The starting design was a 125-residue nanobody, modelled against a helical face of an anti-sigma factor antagonist from an unclassified Marinomonas.

Target: MIMQTQYDEKKHALVIQIEGRFDFSCHKAFKDAYSSVESNCKFELDMTKVTYVDSSALGMLLLLRDYAGGDQGEIVLSHCNDAVEKILRIANFDRLFSLH

Starting binder: QVQLVESGGGLVQAGGSLRLACIASGRSISFFSMAWFRQAPGKEREFVAAINWDGGSTYYGESVKGRFTISRDNAKNTVYLQMNRLKPEDTAVYFCAAGFFAPGTEATEEDVEFWGQGTQVTVSS

Folding the sequences together gives this model.
């Protein structure tokens, strides 16, 4: 698993790029990534290279949402493959996150 | 936001049994690995048992293996610790913990996101 971040000043957004399995092992890296910026910025998770998510990854997304202010936060999950998007929609995460 | 509340502690004679429950609120525990830790007076908190998010993998501290059983009921948002053949050395405050632990291994406190307040277990000789 590879996780890289880039802050986009124009968008006021932290872009987190995740590659490979987004699972329980990503916990510390993911928390360190989003907690490195103010909670009021936008978050974009680039899921282009994500091949797998587990239940822990869903839990980690919910903790990111808590950090970002719940309903007040703006979080985008971009470029999920069909399998990952299906998992997210079955869990009703399309109601909590923007899927693009 | 997950709140964890332990119950079922108390005073028991050596050789007896107790069942602890940890009831979660705010969010489903189906997203978390769960664990029990304990802290005896004057000692550092120590790992007791862990169970992954779906119950498919468990792991036990060496001192409780074979006597304690961790289980979960995600529909009730509850984790249990069945404690059998209790010894005075099991006397401690028992803490429920939620986090993201590797399956089949000892949980570490670094990976805990939420702690319960603890419940006292006292085993008399």

Every structure and binding outcome here was computed, not measured. Numbering runs sequentially along each chain and follows no antibody scheme.

In the binder's CDR1 loop, Phe31 lay against target Leu58, Gly59 and Leu62, while Arg27 touched Leu62 and formed a salt bridge with Asp66. Trp53 in CDR2 covered target Phe24, Asp54, Ser55 and Ser56. In CDR3, Phe100 sat among target His27, Ser56, Gly59, Met60 and Leu63, with Ala102 and Pro103 against Phe24 and Phe114 against Leu63. Binder Glu110 and Glu113 paired with target Lys28 and Lys31, respectively. Each variant was made from, and compared with, the best design so far, called the parent.

## Variant 1: positions 31, 100 and 103

Swapping binder phenylalanine 31 to leucine, phenylalanine 100 to tyrosine and proline 103 to asparagine greatly weakened predicted binding. The original side chains had all met hydrophobic target residues, including Leu58, Met60 and Phe24. The variant could not be placed reliably, so its contacts were unknown, and no single swap could be blamed.

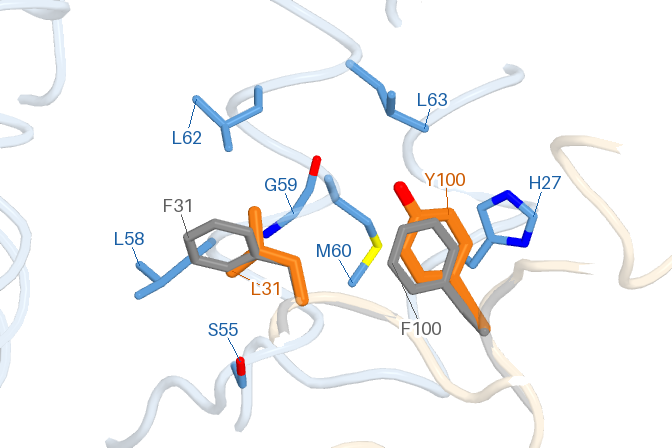
Binder Tyr100 and Leu31 laid onto the parent's pose near target His27, Leu58, Met60 and Leu62, with old side chains gray, new ones orange and target residues blue. Only one of the repeated predictions is pictured each time, with dashes for its possible hydrogen bonds; a bond that most other predictions lack is treated as absent in the text.

## Variant 2: position 114

Next came phenylalanine 114 to aspartate, which gave a looser predicted binder than the parent. The ring had rested on target Leu63, whereas aspartate found no lasting partner, plausibly because a short, charged group suits a leucine surface poorly. Binder Asp111 gained a salt bridge to target Lys28, but Trp53 lost its packing against target Asp54, as did Glu113 against His27.

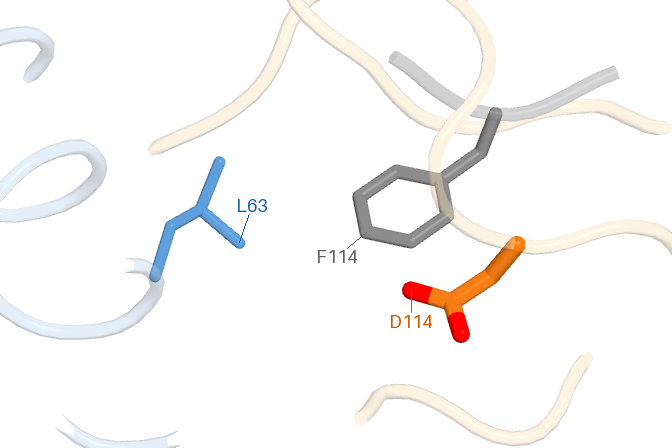
Binder phenylalanine 114 to aspartate, beside target Leu63.

## Variant 3: position 113

The glutamate 113 to isoleucine swap boosted predicted affinity. Glutamate had made a hydrogen bond to target His27 and a salt bridge to Lys31, while isoleucine only grazed His27 and Leu63, so the local contacts did not explain the gain.

The benefit may have come from neighbours settling differently. Binder Phe100 reached target Phe24, and binder Asp111 now leaned on and hydrogen-bonded to His27. Against that, binder Ser30 lost its backbone hydrogen bond to target Ser55, and Trp53 left Phe24. This variant became the parent.

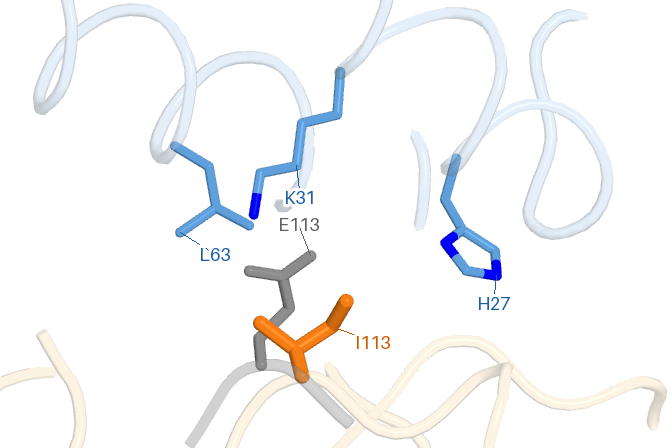
Binder glutamate 113 to isoleucine, with target His27, Lys31 and Leu63.

## Variant 4: positions 33, 53 and 56

Relative to the parent, serine 33 to alanine, tryptophan 53 to histidine and glycine 56 to aspartate made a better predicted binder. The smaller histidine kept tryptophan's contact with target Ser55 but not Asp54, and binder positions 33 and 56 had no consistent target contact before or after. These contacts left the gain unexplained, and the credit could not be divided. All three swaps were carried forward.

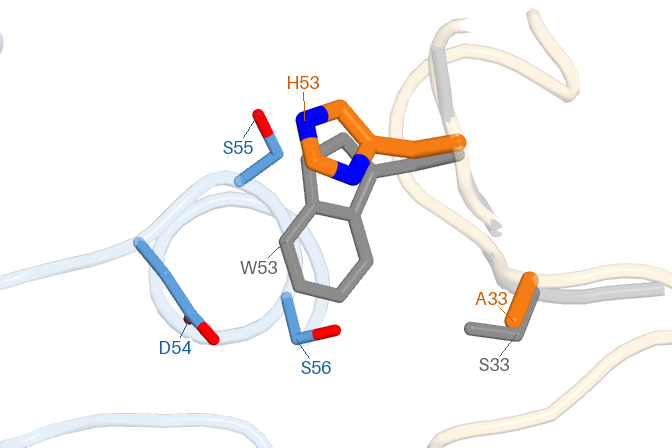
Binder tryptophan 53 to histidine and serine 33 to alanine, with target Asp54, Ser55 and Ser56.

## Variant 5: positions 30, 31 and 100

With serine 30 to tyrosine, phenylalanine 31 to tryptophan and phenylalanine 100 to tyrosine, the nanobody was predicted to bind far worse. In the parent, Ser30 skimmed target Ser55, and both phenylalanines lay against the helix bearing Gly59, with Phe31 now also reaching target Phe93. Enlarging all three may have crowded that surface, but no dependable pose emerged to show it.

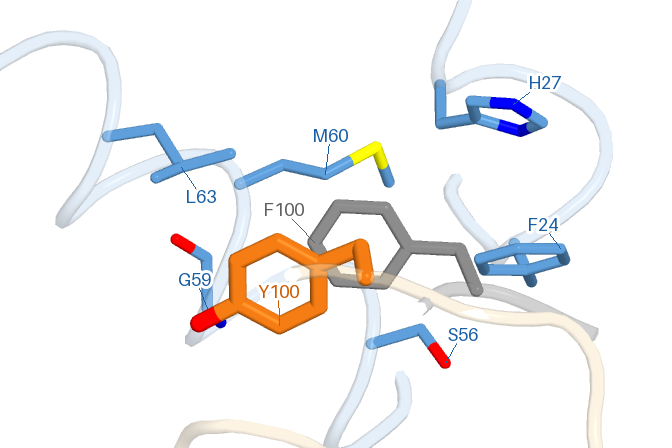
Binder phenylalanine 100 to tyrosine, among target Phe24, His27, Met60 and Leu63.

## Variant 6: position 114

In CDR3, phenylalanine 114 to tyrosine left predicted binding about as it was. Tyrosine brushed target Leu63 and Asp66 where phenylalanine had sat firmly on Leu63, and binder Ile113 gained firmer contact with that leucine. Set beside the aspartate result, this suggested that the position tolerates a polar group if the ring remains. The parent kept Phe114.

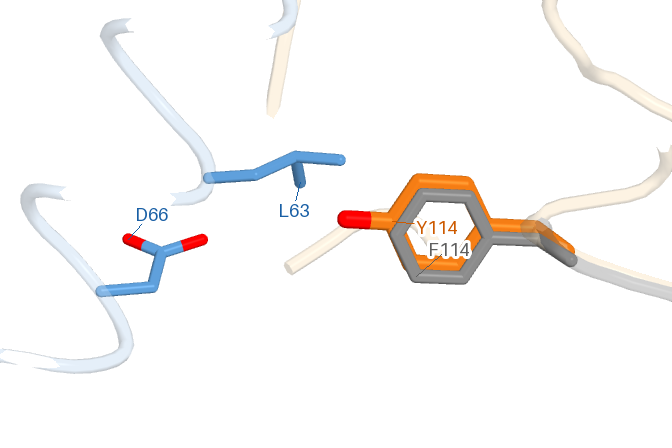
Binder phenylalanine 114 to tyrosine, near target Leu63 and Asp66.

## Variant 7: position 100

Phenylalanine 100 to threonine produced a much looser predicted binder. The parent's ring spanned two target helices, touching Phe24 and His27 on one and Ser56, Gly59, Met60 and Leu63 on the other. The variant had no trustworthy placement, probably because a small, partly polar side chain could not fill that space.

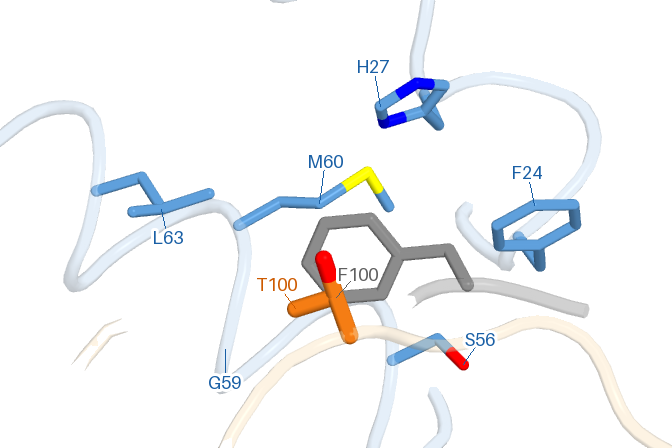
Binder phenylalanine 100 to threonine, with target Phe24, His27, Ser56 and Met60.

## Variant 8: position 101

The phenylalanine 101 to tyrosine swap left predicted affinity essentially unchanged. Either ring made only glancing contact with target Phe24, so the added hydroxyl apparently had little to gain or disturb. Adjacent loop residues, like 100 and 101 here, can play very different parts. The swap was not kept.

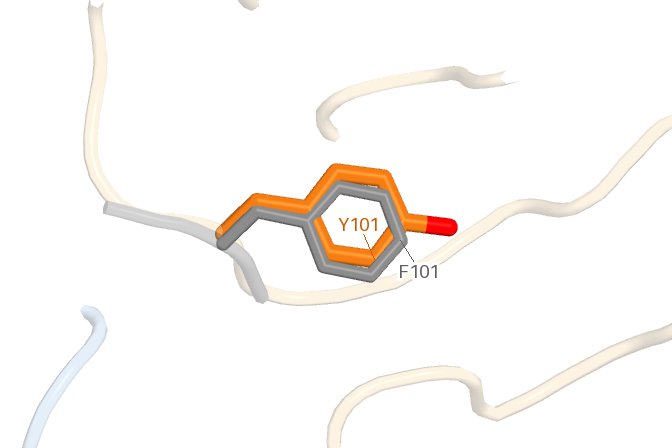
Binder phenylalanine 101 to tyrosine, with no target residue close enough to draw.

## Variant 9: position 31

Compared with the parent, phenylalanine 31 to valine made a poorer predicted binder. Valine retained contact with target Gly59 but lost Leu58, Leu62 and Phe93. Since valine is also hydrophobic, the likely shortfall was reach: it could not cover the patch that the ring had.

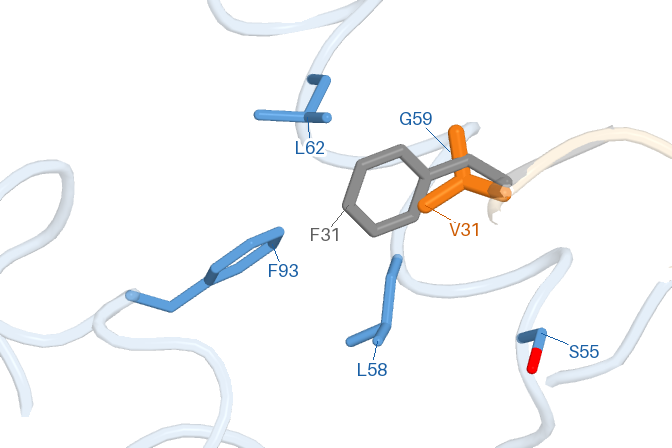
Binder phenylalanine 31 to valine, facing target Leu58, Gly59, Leu62 and Phe93.

## Variant 10: positions 27, 110 and 113

Arginine 27 to lysine, glutamate 110 to proline and isoleucine 113 to phenylalanine gave a variant expected to bind far worse. Lysine preserved the contact with target Leu62 and the salt bridge to Asp66. Phe113 settled against target His27, Lys31 and Leu63, and binder Phe32 also met Leu63. Proline, however, gave up the salt bridge to target Lys28 and only skimmed that residue and His27.

The lost charge pair or proline's constraint on the loop could have been responsible, though no swap was isolated. Added packing did not guarantee a better prediction.

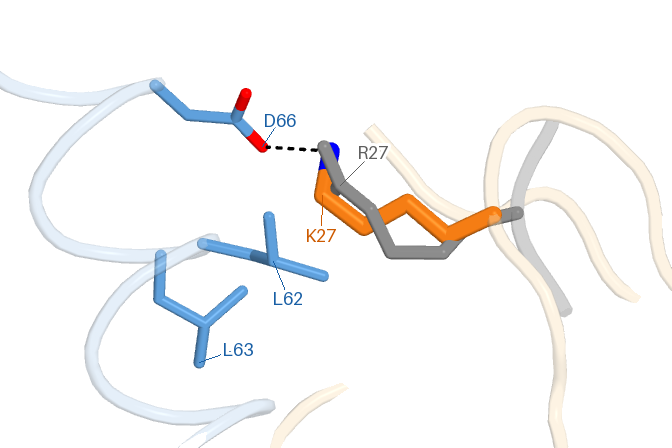
Binder arginine 27 to lysine, near target Leu62, Leu63 and Asp66.

## Variant 11: position 100

Changing phenylalanine 100 to leucine in CDR3 sharply weakened predicted binding. No reliable pose showed whether leucine could take the ring's place between target Phe24, Met60 and Leu63. Hydrophobicity alone seemed insufficient, which pointed to the size and flat shape of the ring.

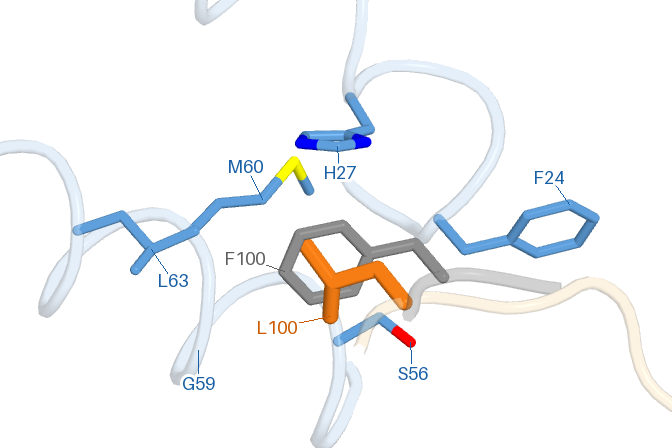
Binder phenylalanine 100 to leucine, among target Phe24, His27, Met60 and Leu63.

## Variant 12: position 100

Here the swap was phenylalanine 100 to alanine, and the result was a far looser predicted binder. Alanine removes the ring while adding neither bulk nor charge, making this the cleanest sign that the ring's contacts with both target helices mattered. The variant's own placement was uncertain.

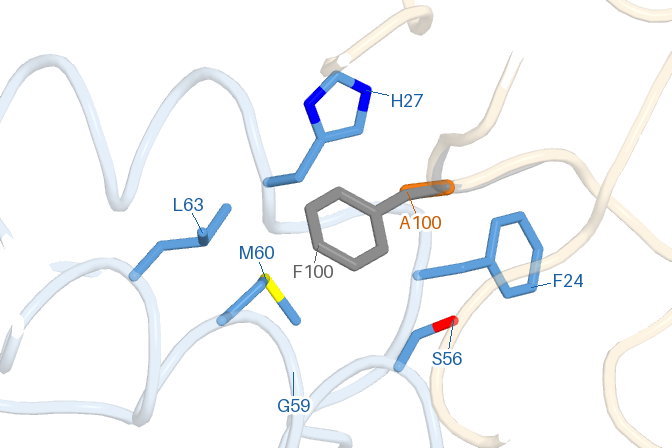
Binder phenylalanine 100 to alanine, laid onto the parent's pose beside target Phe24, His27, Met60 and Leu63.

## Variant 13: position 100

The phenylalanine 100 to aspartate swap severely compromised predicted affinity, and again no credible pose resulted. Besides losing the ring, the original arrangement would have put a charge among target Phe24, Met60 and Leu63, where shedding its water would probably be costly.

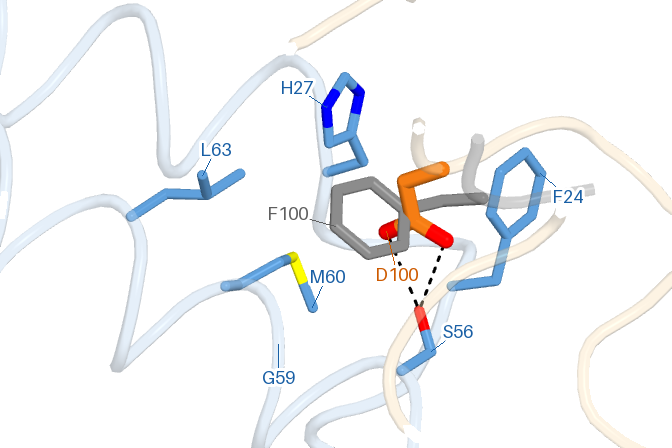
Binder phenylalanine 100 to aspartate, with target Phe24, His27, Met60 and Leu63.

## Variant 14: position 31

Threonine was tried next, and phenylalanine 31 to threonine made a poorer predicted binder than the parent. It touched target Leu58 and Gly59 but missed Leu62 and Phe93. Valine, similar in shape but nonpolar, had missed those residues too, so short reach was a likelier shared cause than polarity.

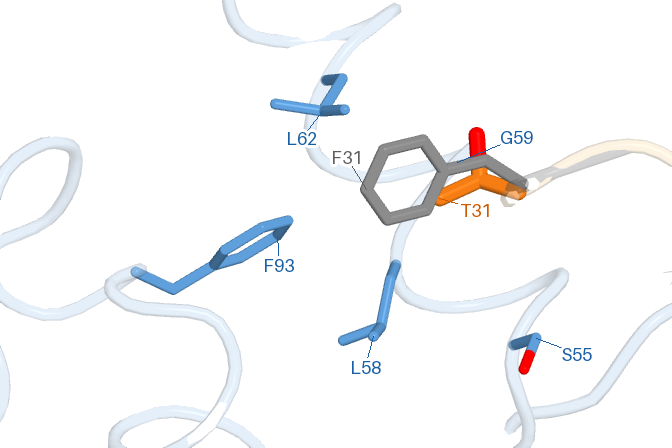
Binder phenylalanine 31 to threonine, facing target Leu58, Gly59, Leu62 and Phe93.

## Variant 15: positions 27, 30 and 32

With arginine 27 to lysine, serine 30 to aspartate and phenylalanine 32 to valine, the design was predicted to bind far worse. It could not be positioned with confidence, and the parent's contacts offered little explanation: Ser30 only grazed target Ser55, and Phe32 had no stable partner. Lysine had also preserved arginine's contacts in variant 10. A change in CDR1's shape was one possibility.

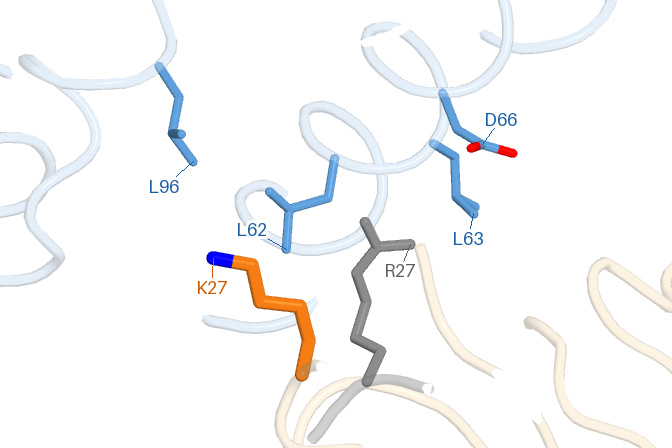
Binder arginine 27 to lysine, with target Leu62, Leu63, Asp66 and Leu96.

## Variant 16: position 53

In CDR2, histidine 53 to asparagine strengthened predicted binding. Histidine had simply rested against target Ser55, whereas asparagine hydrogen-bonded to both Ser55 and Ser56. A compact amide can donate and accept hydrogen bonds, which probably suited this polar spot better than a ring did. Binder Phe100 lost its contact with target Gly59, but the variant still became the parent.

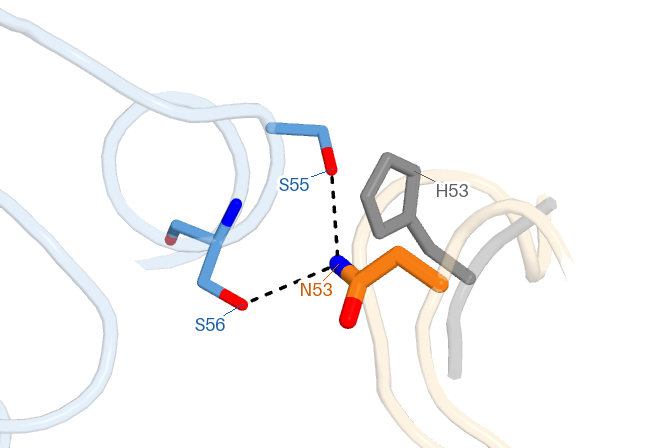
Binder histidine 53 to asparagine, beside target Ser55 and Ser56.

## Variant 17: positions 27, 31 and 53

Combining arginine 27 to glycine, phenylalanine 31 to lysine and asparagine 53 to aspartate gave a much looser predicted binder, with no dependable pose. The swaps removed the salt-bridge partner of target Asp66, put a charge where a ring had met Leu58, Leu62 and Phe93, and replaced the amide bonded to the serines. Any of these could have contributed, and none was kept.

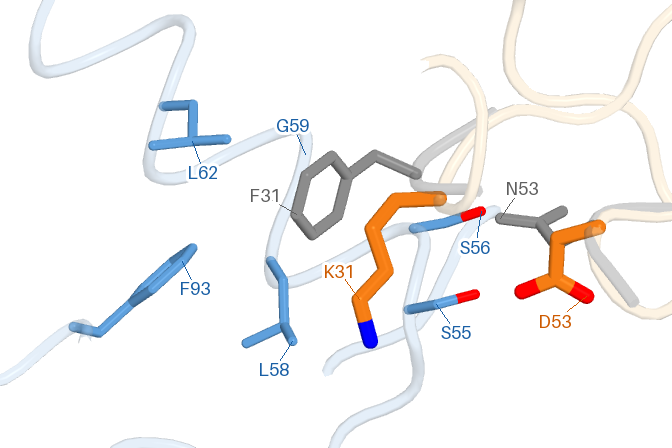
Binder phenylalanine 31 to lysine and asparagine 53 to aspartate, laid onto the parent's pose near target Ser55, Ser56, Leu58, Leu62 and Phe93.

## The final design

Variant 16 was the best overall, with a confidently modelled interface and far better predicted binding than the start. Its net changes were serine 33 to alanine, tryptophan 53 to asparagine, glycine 56 to aspartate and glutamate 113 to isoleucine.

Final binder: QVQLVESGGGLVQAGGSLRLACIASGRSISFFAMAWFRQAPGKEREFVAAINNDGDSTYYGESVKGRFTISRDNAKNTVYLQMNRLKPEDTAVYFCAAGFFAPGTEATEEDVIFWGQGTQVTVSS

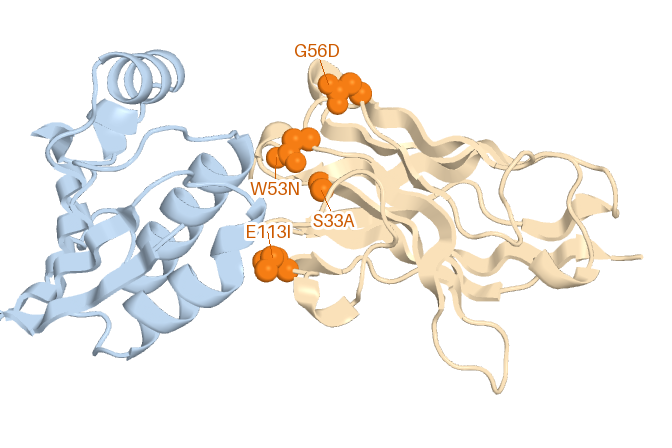
The whole final complex, with the target pale blue, the binder pale orange and side chains that differ from the start as orange spheres.

The predictions favored a binder anchored by two phenylalanines. Phe100 sat among target Phe24, His27, Ser56, Met60 and Leu63, and every single swap tried there was very costly; tyrosine appeared only in combinations, both unfavorable. Phe31 covered target Leu58, Gly59, Leu62 and Phe93, a patch that valine and threonine could not span.

Around these anchors, the predictions preferred asparagine at binder position 53 for the target's serines, isoleucine over glutamate at 113, and an aromatic ring at 114 near target Leu63. The best design also kept Ala102 and Pro103 against target Phe24, along with salt bridges from Arg27 to target Asp66 and from Glu110 and Asp111 to target Lys28, although none of these binder residues was swapped alone. The computed outcomes argued against shrinking either anchor or placing aspartate at 100 or 114, and, less conclusively, against changing several contacting loop residues at once.